# Engineering a nanobody against a carp-family DUF4939 domain

The target is a DUF4939 domain-containing protein from Cyprinoidei, the suborder of carp-like fishes, and the sequence used may be one domain of it. The binder is a nanobody, a single antibody domain whose three variable loops (CDR1 to CDR3) usually do most of the gripping. Residues in both chains are numbered sequentially, not by an antibody scheme.

Target sequence: MARPASFSGEAALCSGFLLQCSLYLEMQPHLFVTDRAKVSFIISLLSGRALQWAEALWTAQSPQIHSLEGFVKHFREVFGQSTTE

Starting nanobody sequence: QVKLQQSGGGLVQPGGSLRLSCAASESISGFFILGWYRQAPGNQRELVATIFSSGRIYYADSVKGRFTISRDNAKNTVYLQMNNLEPGDTAVYYCNLNVVYEGGAATDYWGQGTQVTVSS

The predicted pose of the binder on its target:
Amino acid sequence: MARPASFSGEAALCSGFLLQCSLYLEMQPHLFVTDRAKVSFIISLLSGRALQWAEALWTAQSPQIHSLEGFVKHFREVFGQSTTE
Amino acid sequence: QVKLQQSGGGLVQPGGSLRLSCAASESISGFFILGWYRQAPGNQRELVATIFSSGRIYYADSVKGRFTISRDNAKNTVYLQMNNLEPGDTAVYYCNLNVVYEGGAATDYWGQGTQVTVSS
Repeated sequence: MARPASFSGEAALCSGFLLQCSLYLEMQPHLFVTDRAKVSFIISLLSGRALQWAEALWTAQSPQIHSLEGFVKHFREVFGQSTTE
Repeated sequence: QVKLQQSGGGLVQPGGSLRLSCAASESISGFFILGWYRQAPGNQRELVATIFSSGRIYYADSVKGRFTISRDNAKNTVYLQMNNLEPGDTAVYYCNLNVVYEGGAATDYWGQGTQVTVSS
């Protein structure tokens, strides 16, 4: 299965990136046993300011790095298009 | 499978220095996060210092200016230089490697732990 393309913070690409990540994670549950592993996979696909943001969450020991749902929600709030706020 | 072998540590007087080592059993490339954590009895494990594969380095406020994390890629080893040690630094120190492999699988590895005791 092909890996999702990387994401650097372009808002128009945010929903597509997260969908591709979600599909990849759901198709391979044996590779991703914990939410921490799922979040780590998503972070490995980040670059630029998106990566800098994720690194800050990691060093702050944010509980959102231990919850896929929490991480994705916060990710959308930061990088998503503001049409749903 | 990666193994993390820790060495260093021990008993030291306040103001002293120790260097902890954590050797990985194989080269790590691509995405990774290397970190040092510590845990005192009755407390949760806390992050002390981190090196990201991006090159970014982080230190907890309680050790900033006293501890230095570094990496020797040729030896697949990460170090924690601890200077001006205080009794509050007494803990078991763990190295941690979080890695994402080519297939996308993500996992983390922990070293066995090294006791550091700072006693007056």

The site on the target is largely helical. Its helices supply Y24, R36, A37, S40, F41, I43, S44, L51, Q52, E55, W58 and T59, and its loops add R3, L31, F32, T34 and Q61. It is therefore a mostly greasy surface with a positive charge at R36 and a negative one at E55.

In the starting model, the binder's CDR1 placed F31 on I43 and S44, and I33 on W58. In CDR2, F52 lay against E55, W58 and T59, while R56 formed a salt bridge with E55. CDR3 covered the region around R3, Y24, A37, S40 and F41. All structures and binding effects described here were computed; none was measured in a laboratory.

## 1. A106F

The first variant carried the mutation A106F in CDR3. It was predicted to stabilize the complex, and became the parent sequence. The small A106 had touched only the target's A37, whereas F106 packed against R36, A37 and S40. Elsewhere, the binder's R56 gained contact with Q52, but N98 lost its hydrogen bond to S40 and A105 its contact with L31. The larger side chain probably helped by covering more of the target.

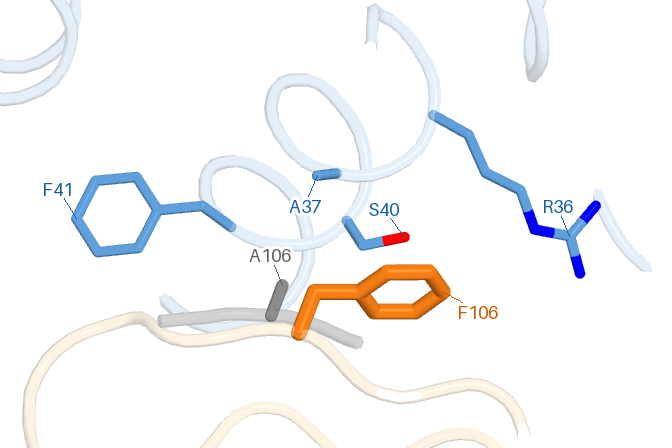
Close-up of A106F, with the old side chain in gray, the new one in orange and the target's R36, A37, S40 and F41 in blue. Dashes in these pictures mark polar contacts in a single prediction; some don't hold up in repeat predictions, and the text doesn't count them.

## 2. Y58S

This variant changed Y58, in CDR2, to serine. The mutation was predicted to destabilize the complex, so Y58 stayed. The tyrosine had packed on the target's E55 and T59; S58 kept contact with T59 and formed a hydrogen bond to it, but no longer reached E55. One polar contact probably did not make up for the lost aromatic surface.

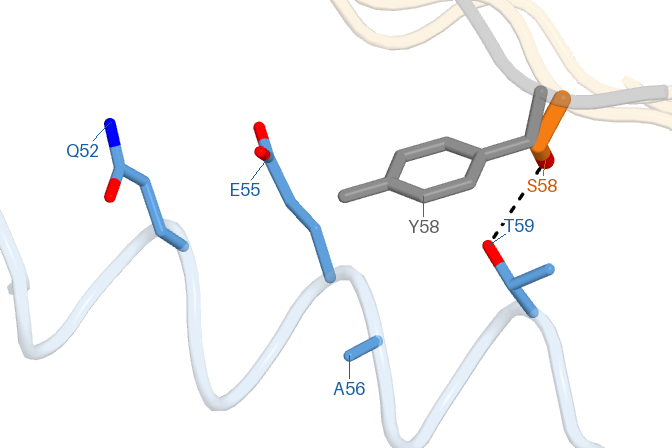
Close-up of Y58S beside the target's Q52, E55, A56 and T59.

## 3. I33W

In CDR1, I33 was replaced by tryptophan. The complex was predicted to be strongly destabilized, and the parent sequence was kept. I33 had packed on the target's W58. With W33 the modelling gave no dependable placement of the binder, so its new contacts cannot be read. A likely reason is bulk: tryptophan is much larger than isoleucine.

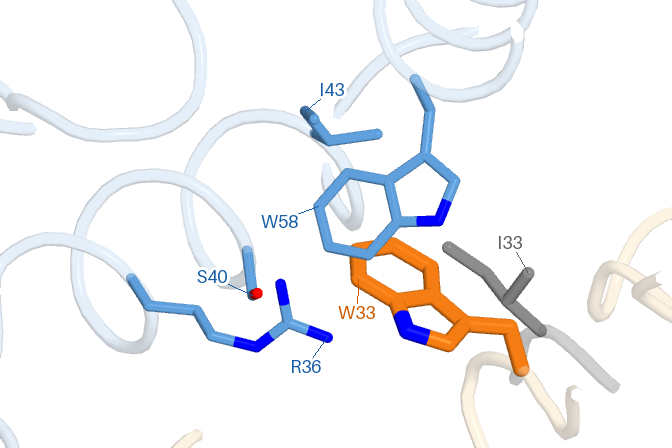
Close-up of I33W, with the target's R36, S40, I43 and W58 drawn.

## 4. F52Y

The mutation F52Y, in CDR2, added a single hydroxyl group to an aromatic ring. This was predicted to destabilize the complex strongly, and F52 was retained. In the parent sequence, F52 packed on the target's E55, W58 and T59. No trustworthy pose emerged for Y52, so the fate of those contacts is unknown. The added polarity may have suited this largely buried-looking contact poorly, though that remains an inference.

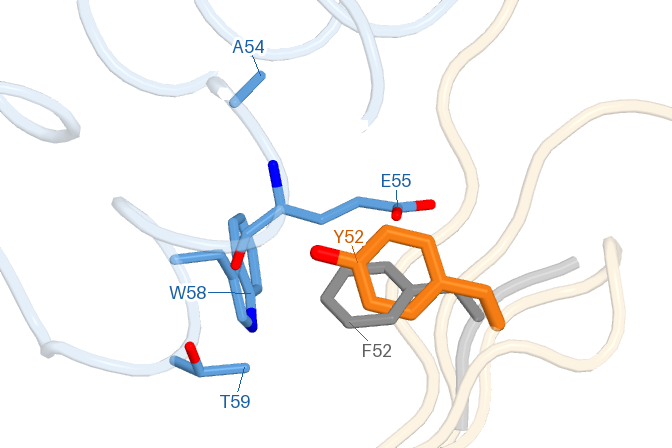
Close-up of F52Y, with the variant laid onto the earlier design's pose beside the target's A54, E55, W58 and T59.

## 5. T107G

Here T107, in CDR3 next to F106, became glycine. The variant was predicted to stabilize the complex, and T107G joined A106F in the parent sequence. Neither T107 nor G107 made a steady contact with the target, so the interface does not explain the gain. Glycine, having no side chain, may have let the loop settle more easily.

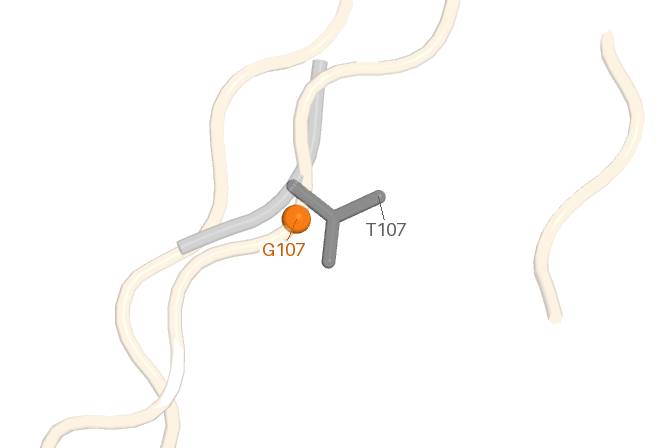
Close-up of T107G, where no target residue is close enough to be drawn.

## 6. F31L

This variant replaced F31, in CDR1, with leucine. A strongly destabilized complex was predicted, and F31 remained. The phenylalanine had packed on the target's I43 and S44, while L31 held on to S44 alone. Leucine is also greasy, but it lacks the aromatic ring, and the loss of that surface against I43 is a plausible cause.

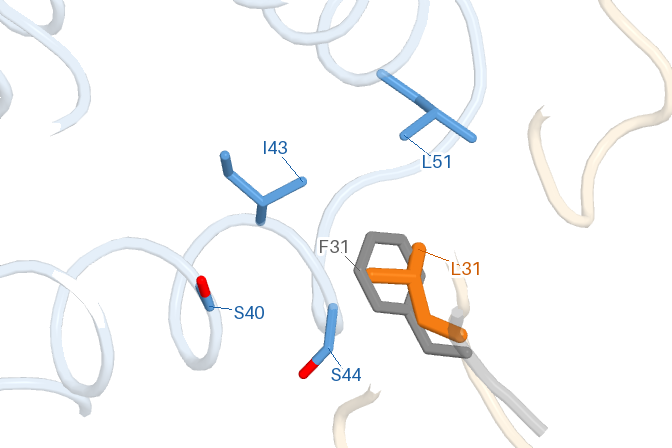
Close-up of F31L, with the target's S40, I43, S44 and L51 drawn.

## 7. F31R

The same CDR1 position was next given an arginine. F31R was predicted to destabilize the complex, and was not carried forward. R31 still packed on the target's S44 and its side chain gained a hydrogen bond to the backbone of L46, but contact with I43 was gone. Swapping a greasy ring for a positive charge probably cost more than the new hydrogen bond returned.

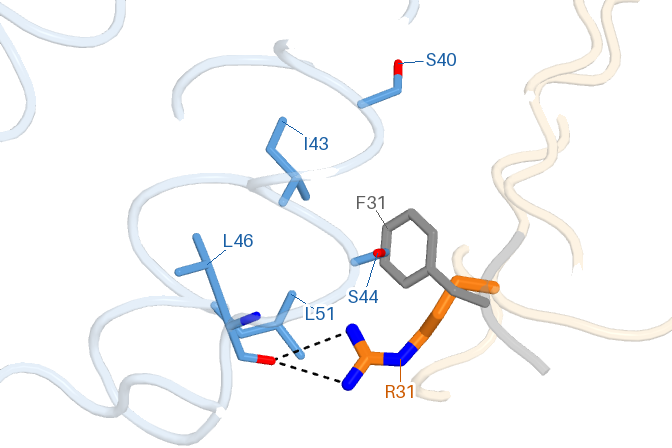
Close-up of F31R, with the target's S40, I43, S44, L46 and L51 drawn.

## 8. N96Q

At N96, near the start of CDR3, glutamine was introduced. The mutation was predicted to leave the stability of the complex about the same, and the parent sequence was left unchanged. N96 had made no steady contact with the target, and Q96 only grazed R36. Since the two side chains share the same chemistry and differ in length, a small effect is unsurprising.

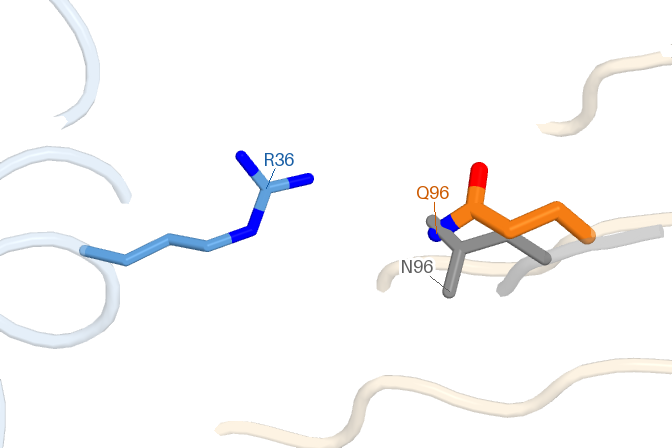
Close-up of N96Q beside the target's R36.

## 9. G104L

This variant put leucine in place of G104, in CDR3. It was predicted to destabilize the complex strongly, and G104 was kept. The glycine had made only light contact with the target's F32 and F41; L104 lightly touched Y24, L31 and F32 instead. Meanwhile, two hydrogen bonds made by the binder's backbone disappeared, from E102 to R3 and from G103 to Y24. The added bulk probably forced the loop to shift.

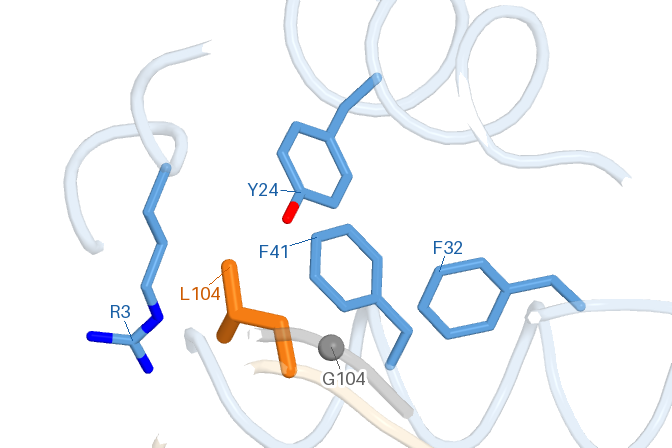
Close-up of G104L, with the target's R3, Y24, F32 and F41 drawn.

## 10. F52L

F52 in CDR2 was tested again, this time as leucine. The complex was again predicted to be strongly destabilized, and the parent sequence stood. F52 had been packing on the target's E55 and W58, but L52 gave no pose reliable enough to interpret. Leucine keeps the greasy character and loses the ring, so aromaticity appears to matter here.

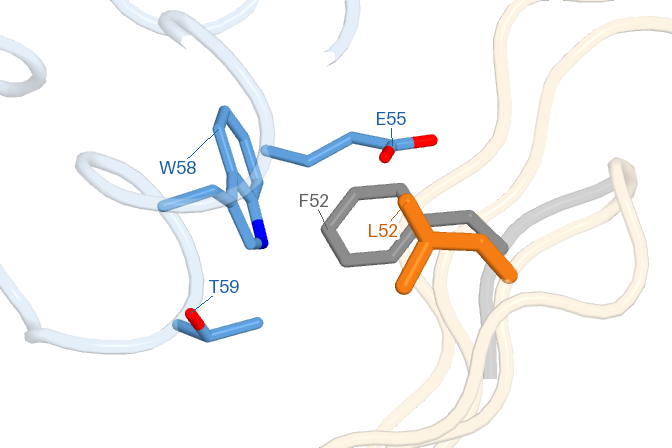
Close-up of F52L beside the target's E55, W58 and T59.

## 11. I33L

I33, in CDR1, was exchanged for its isomer leucine. Even this modest mutation was predicted to destabilize the complex strongly, and it was dropped. I33 packed on the target's W58; for L33, no pose could be trusted. The two side chains are equally greasy and equal in size, so the difference may lie in their shape, though no contact is available to confirm it.

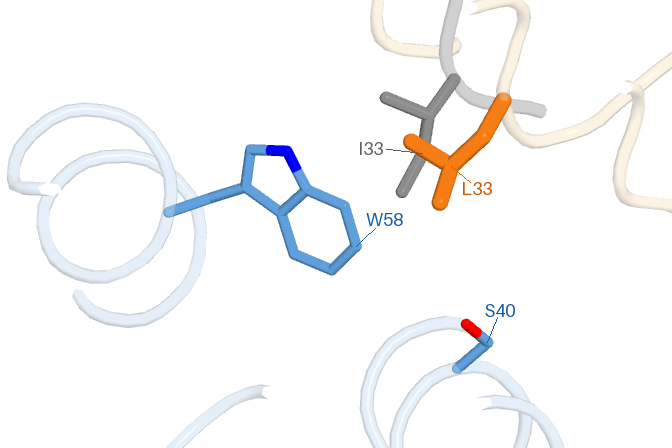
Close-up of I33L, with the target's S40 and W58 drawn.

## 12. V100A

The mutation V100A trimmed a side chain in the middle of CDR3. It was predicted to destabilize the complex, so V100 stayed. V100 had packed on the target's S40, F41 and S44, whereas A100 made only light contact with R3 and S44. The backbone hydrogen bonds from E102 to R3 and from G103 to Y24 were lost too, and F106 exchanged its contact with R36 for one with F32. Alanine was probably too small to fill the space.

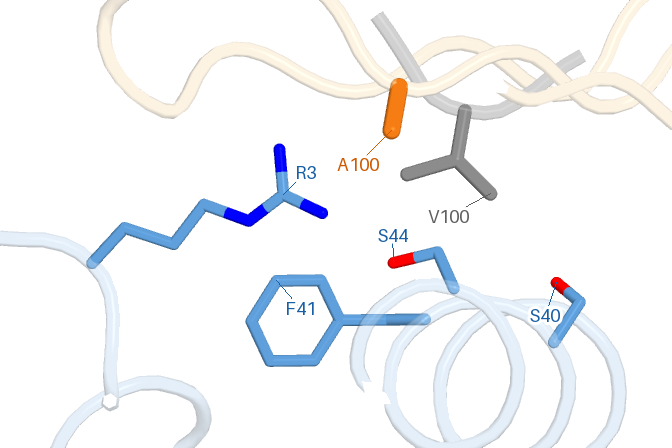
Close-up of V100A beside the target's R3, S40, F41 and S44.

## 13. T50Q

T50, in CDR2, was changed to glutamine. A strong destabilization of the complex was predicted, and the mutation was not kept. T50 had only brushed the target's T59, while Q50 formed a hydrogen bond to it. The contacts alone therefore point the other way; the longer side chain may have been hard to accommodate, but this is not shown directly.

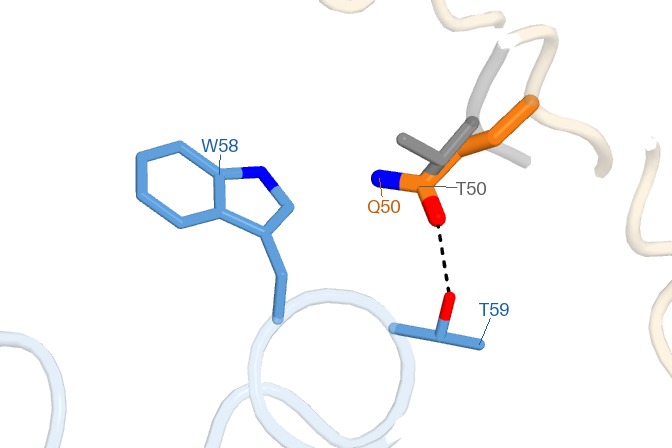
Close-up of T50Q beside the target's W58 and T59.

## 14. F31Y

Tyrosine was then placed at F31 in CDR1. The variant was predicted to destabilize the complex, and F31 was retained. Y31 kept the contacts with the target's I43 and S44, added L51, and formed a hydrogen bond to E55. On contacts alone it looked richer than the parent sequence, so they do not account for the result. One possibility is that burying the polar hydroxyl carried a cost.

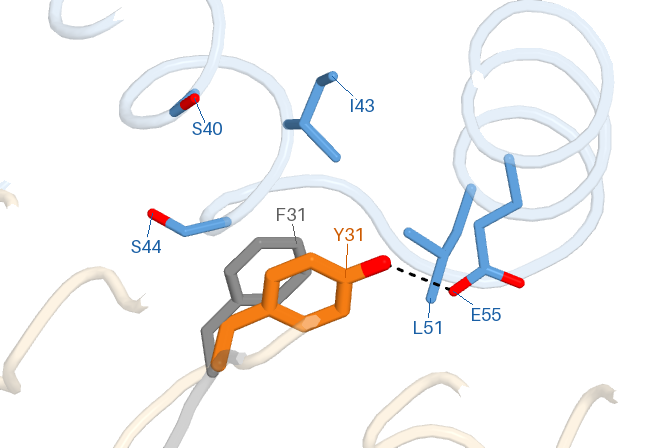
Close-up of F31Y, with the target's S40, I43, S44, L51 and E55 drawn.

## 15. N96K

This variant gave N96, in CDR3, a lysine. It was predicted to destabilize the complex strongly, and N96 remained. N96 had no steady contact with the target, but K96 brought a positive charge close to the positively charged R36. The binder's N98 also lost a hydrogen bond to R36. Repulsion between like charges is the likely reason.

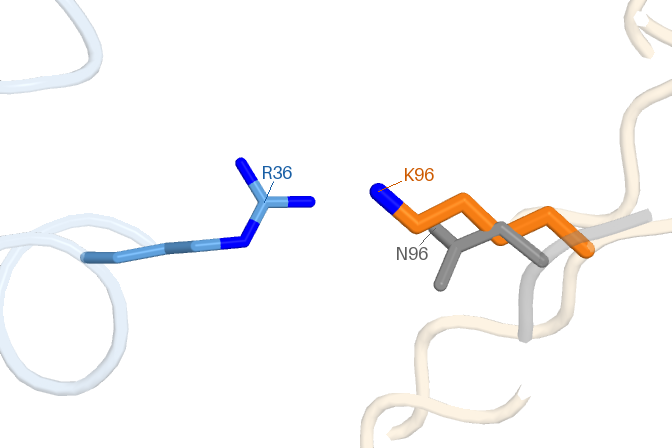
Close-up of N96K beside the target's R36.

## 16. D108E

D108, near the end of CDR3, was lengthened to glutamate. The mutation was predicted to stabilize the complex and was carried forward, alongside A106F and T107G. Both the old and the new side chain formed a salt bridge with the target's R36, so the type of contact did not change. Glutamate's extra length may have let the same negative charge meet R36 more favorably.

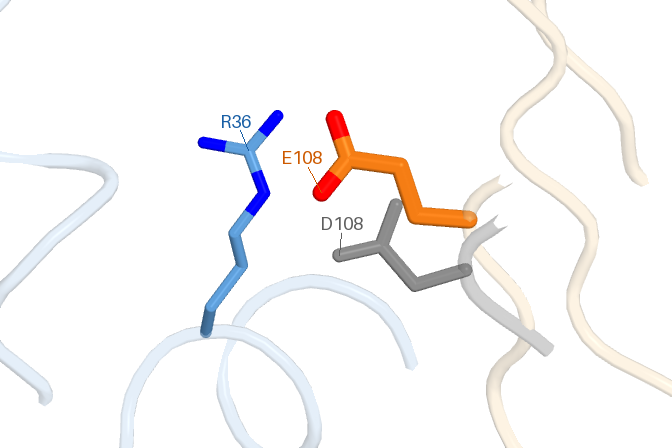
Close-up of D108E beside the target's R36.

## 17. F106G

Position 106, in CDR3, was revisited and its phenylalanine replaced by glycine. The variant was predicted to stabilize the complex, and F106G entered the parent sequence. F106 had packed on the target's R36, A37 and S40; G106 only skimmed L31 and F32. In exchange, the binder's Y37 and N96 gained hydrogen bonds to R36, and N98 gained one to S40, although V100 lost contact with S40 and G103 its backbone hydrogen bond to Y24. Removing the bulky ring probably freed room for these polar contacts.

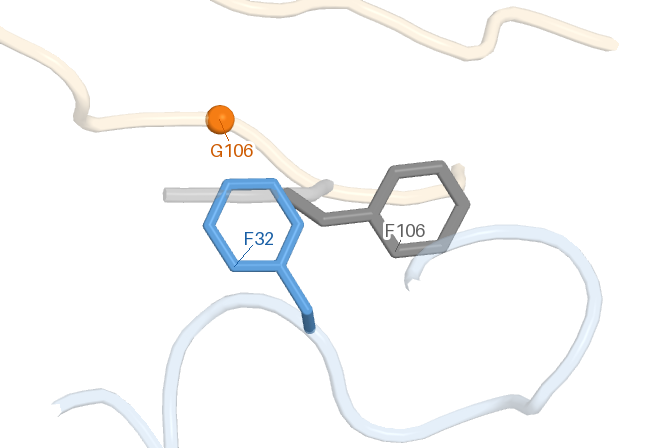
Close-up of F106G, with the old binder laid onto the new pose and the target's F32 drawn.

## The final design

The best design was this variant, which differs from the start by A106G, T107G and D108E. It was predicted to bind far better than the starting nanobody, with a confidently modelled interface.

Final nanobody sequence: QVKLQQSGGGLVQPGGSLRLSCAASESISGFFILGWYRQAPGNQRELVATIFSSGRIYYADSVKGRFTISRDNAKNTVYLQMNNLEPGDTAVYYCNLNVVYEGGAGGEYWGQGTQVTVSS

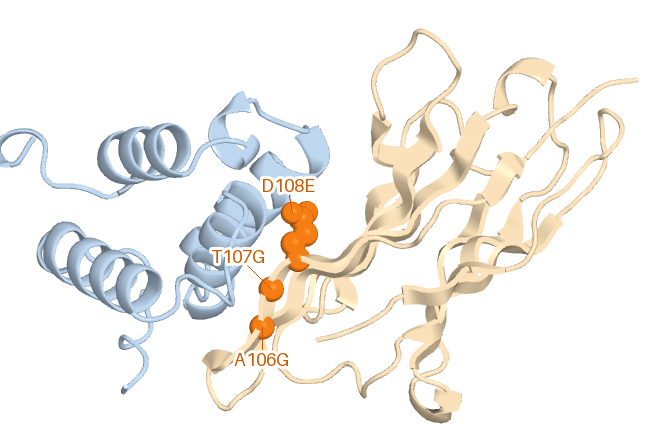
The whole final complex, with the target in pale blue, the binder in pale orange and the side chains that differ from the start shown as orange spheres.

## What this target wants from a binder

The predictions favor a greasy, closely fitted core from CDR1 and CDR2. Position 31 favored phenylalanine against I43 and S44: leucine, arginine and tyrosine all fared worse. Position 52 favored phenylalanine near E55 and W58, with both tyrosine and leucine strongly disfavored. Position 33 favored isoleucine against W58, and neither a larger nor a same-sized replacement was tolerated. Y58 was preferred to serine, and T50 to glutamine.

Around R36, the predictions favor negative or neutral polar side chains. E108 formed a salt bridge with it in the final model, and N96 and Y37 formed hydrogen bonds. A lysine at position 96 is best avoided, while glutamine there made little difference. R56 formed the matching salt bridge with E55, but it was never varied, so its importance is inferred from contacts alone.

In the rest of CDR3, V100 was preferred to alanine and G104 to leucine. Position 106 is subtler: phenylalanine improved on alanine, then glycine improved on phenylalanine after T107G and D108E were in place. Alanine and glycine were never compared directly, so the safest reading is that the best residue there may depend on its neighbors.

Finally, a new hydrogen bond is no guarantee of improvement. Y58S, F31R, T50Q and F31Y each gained one and were still predicted to weaken the complex.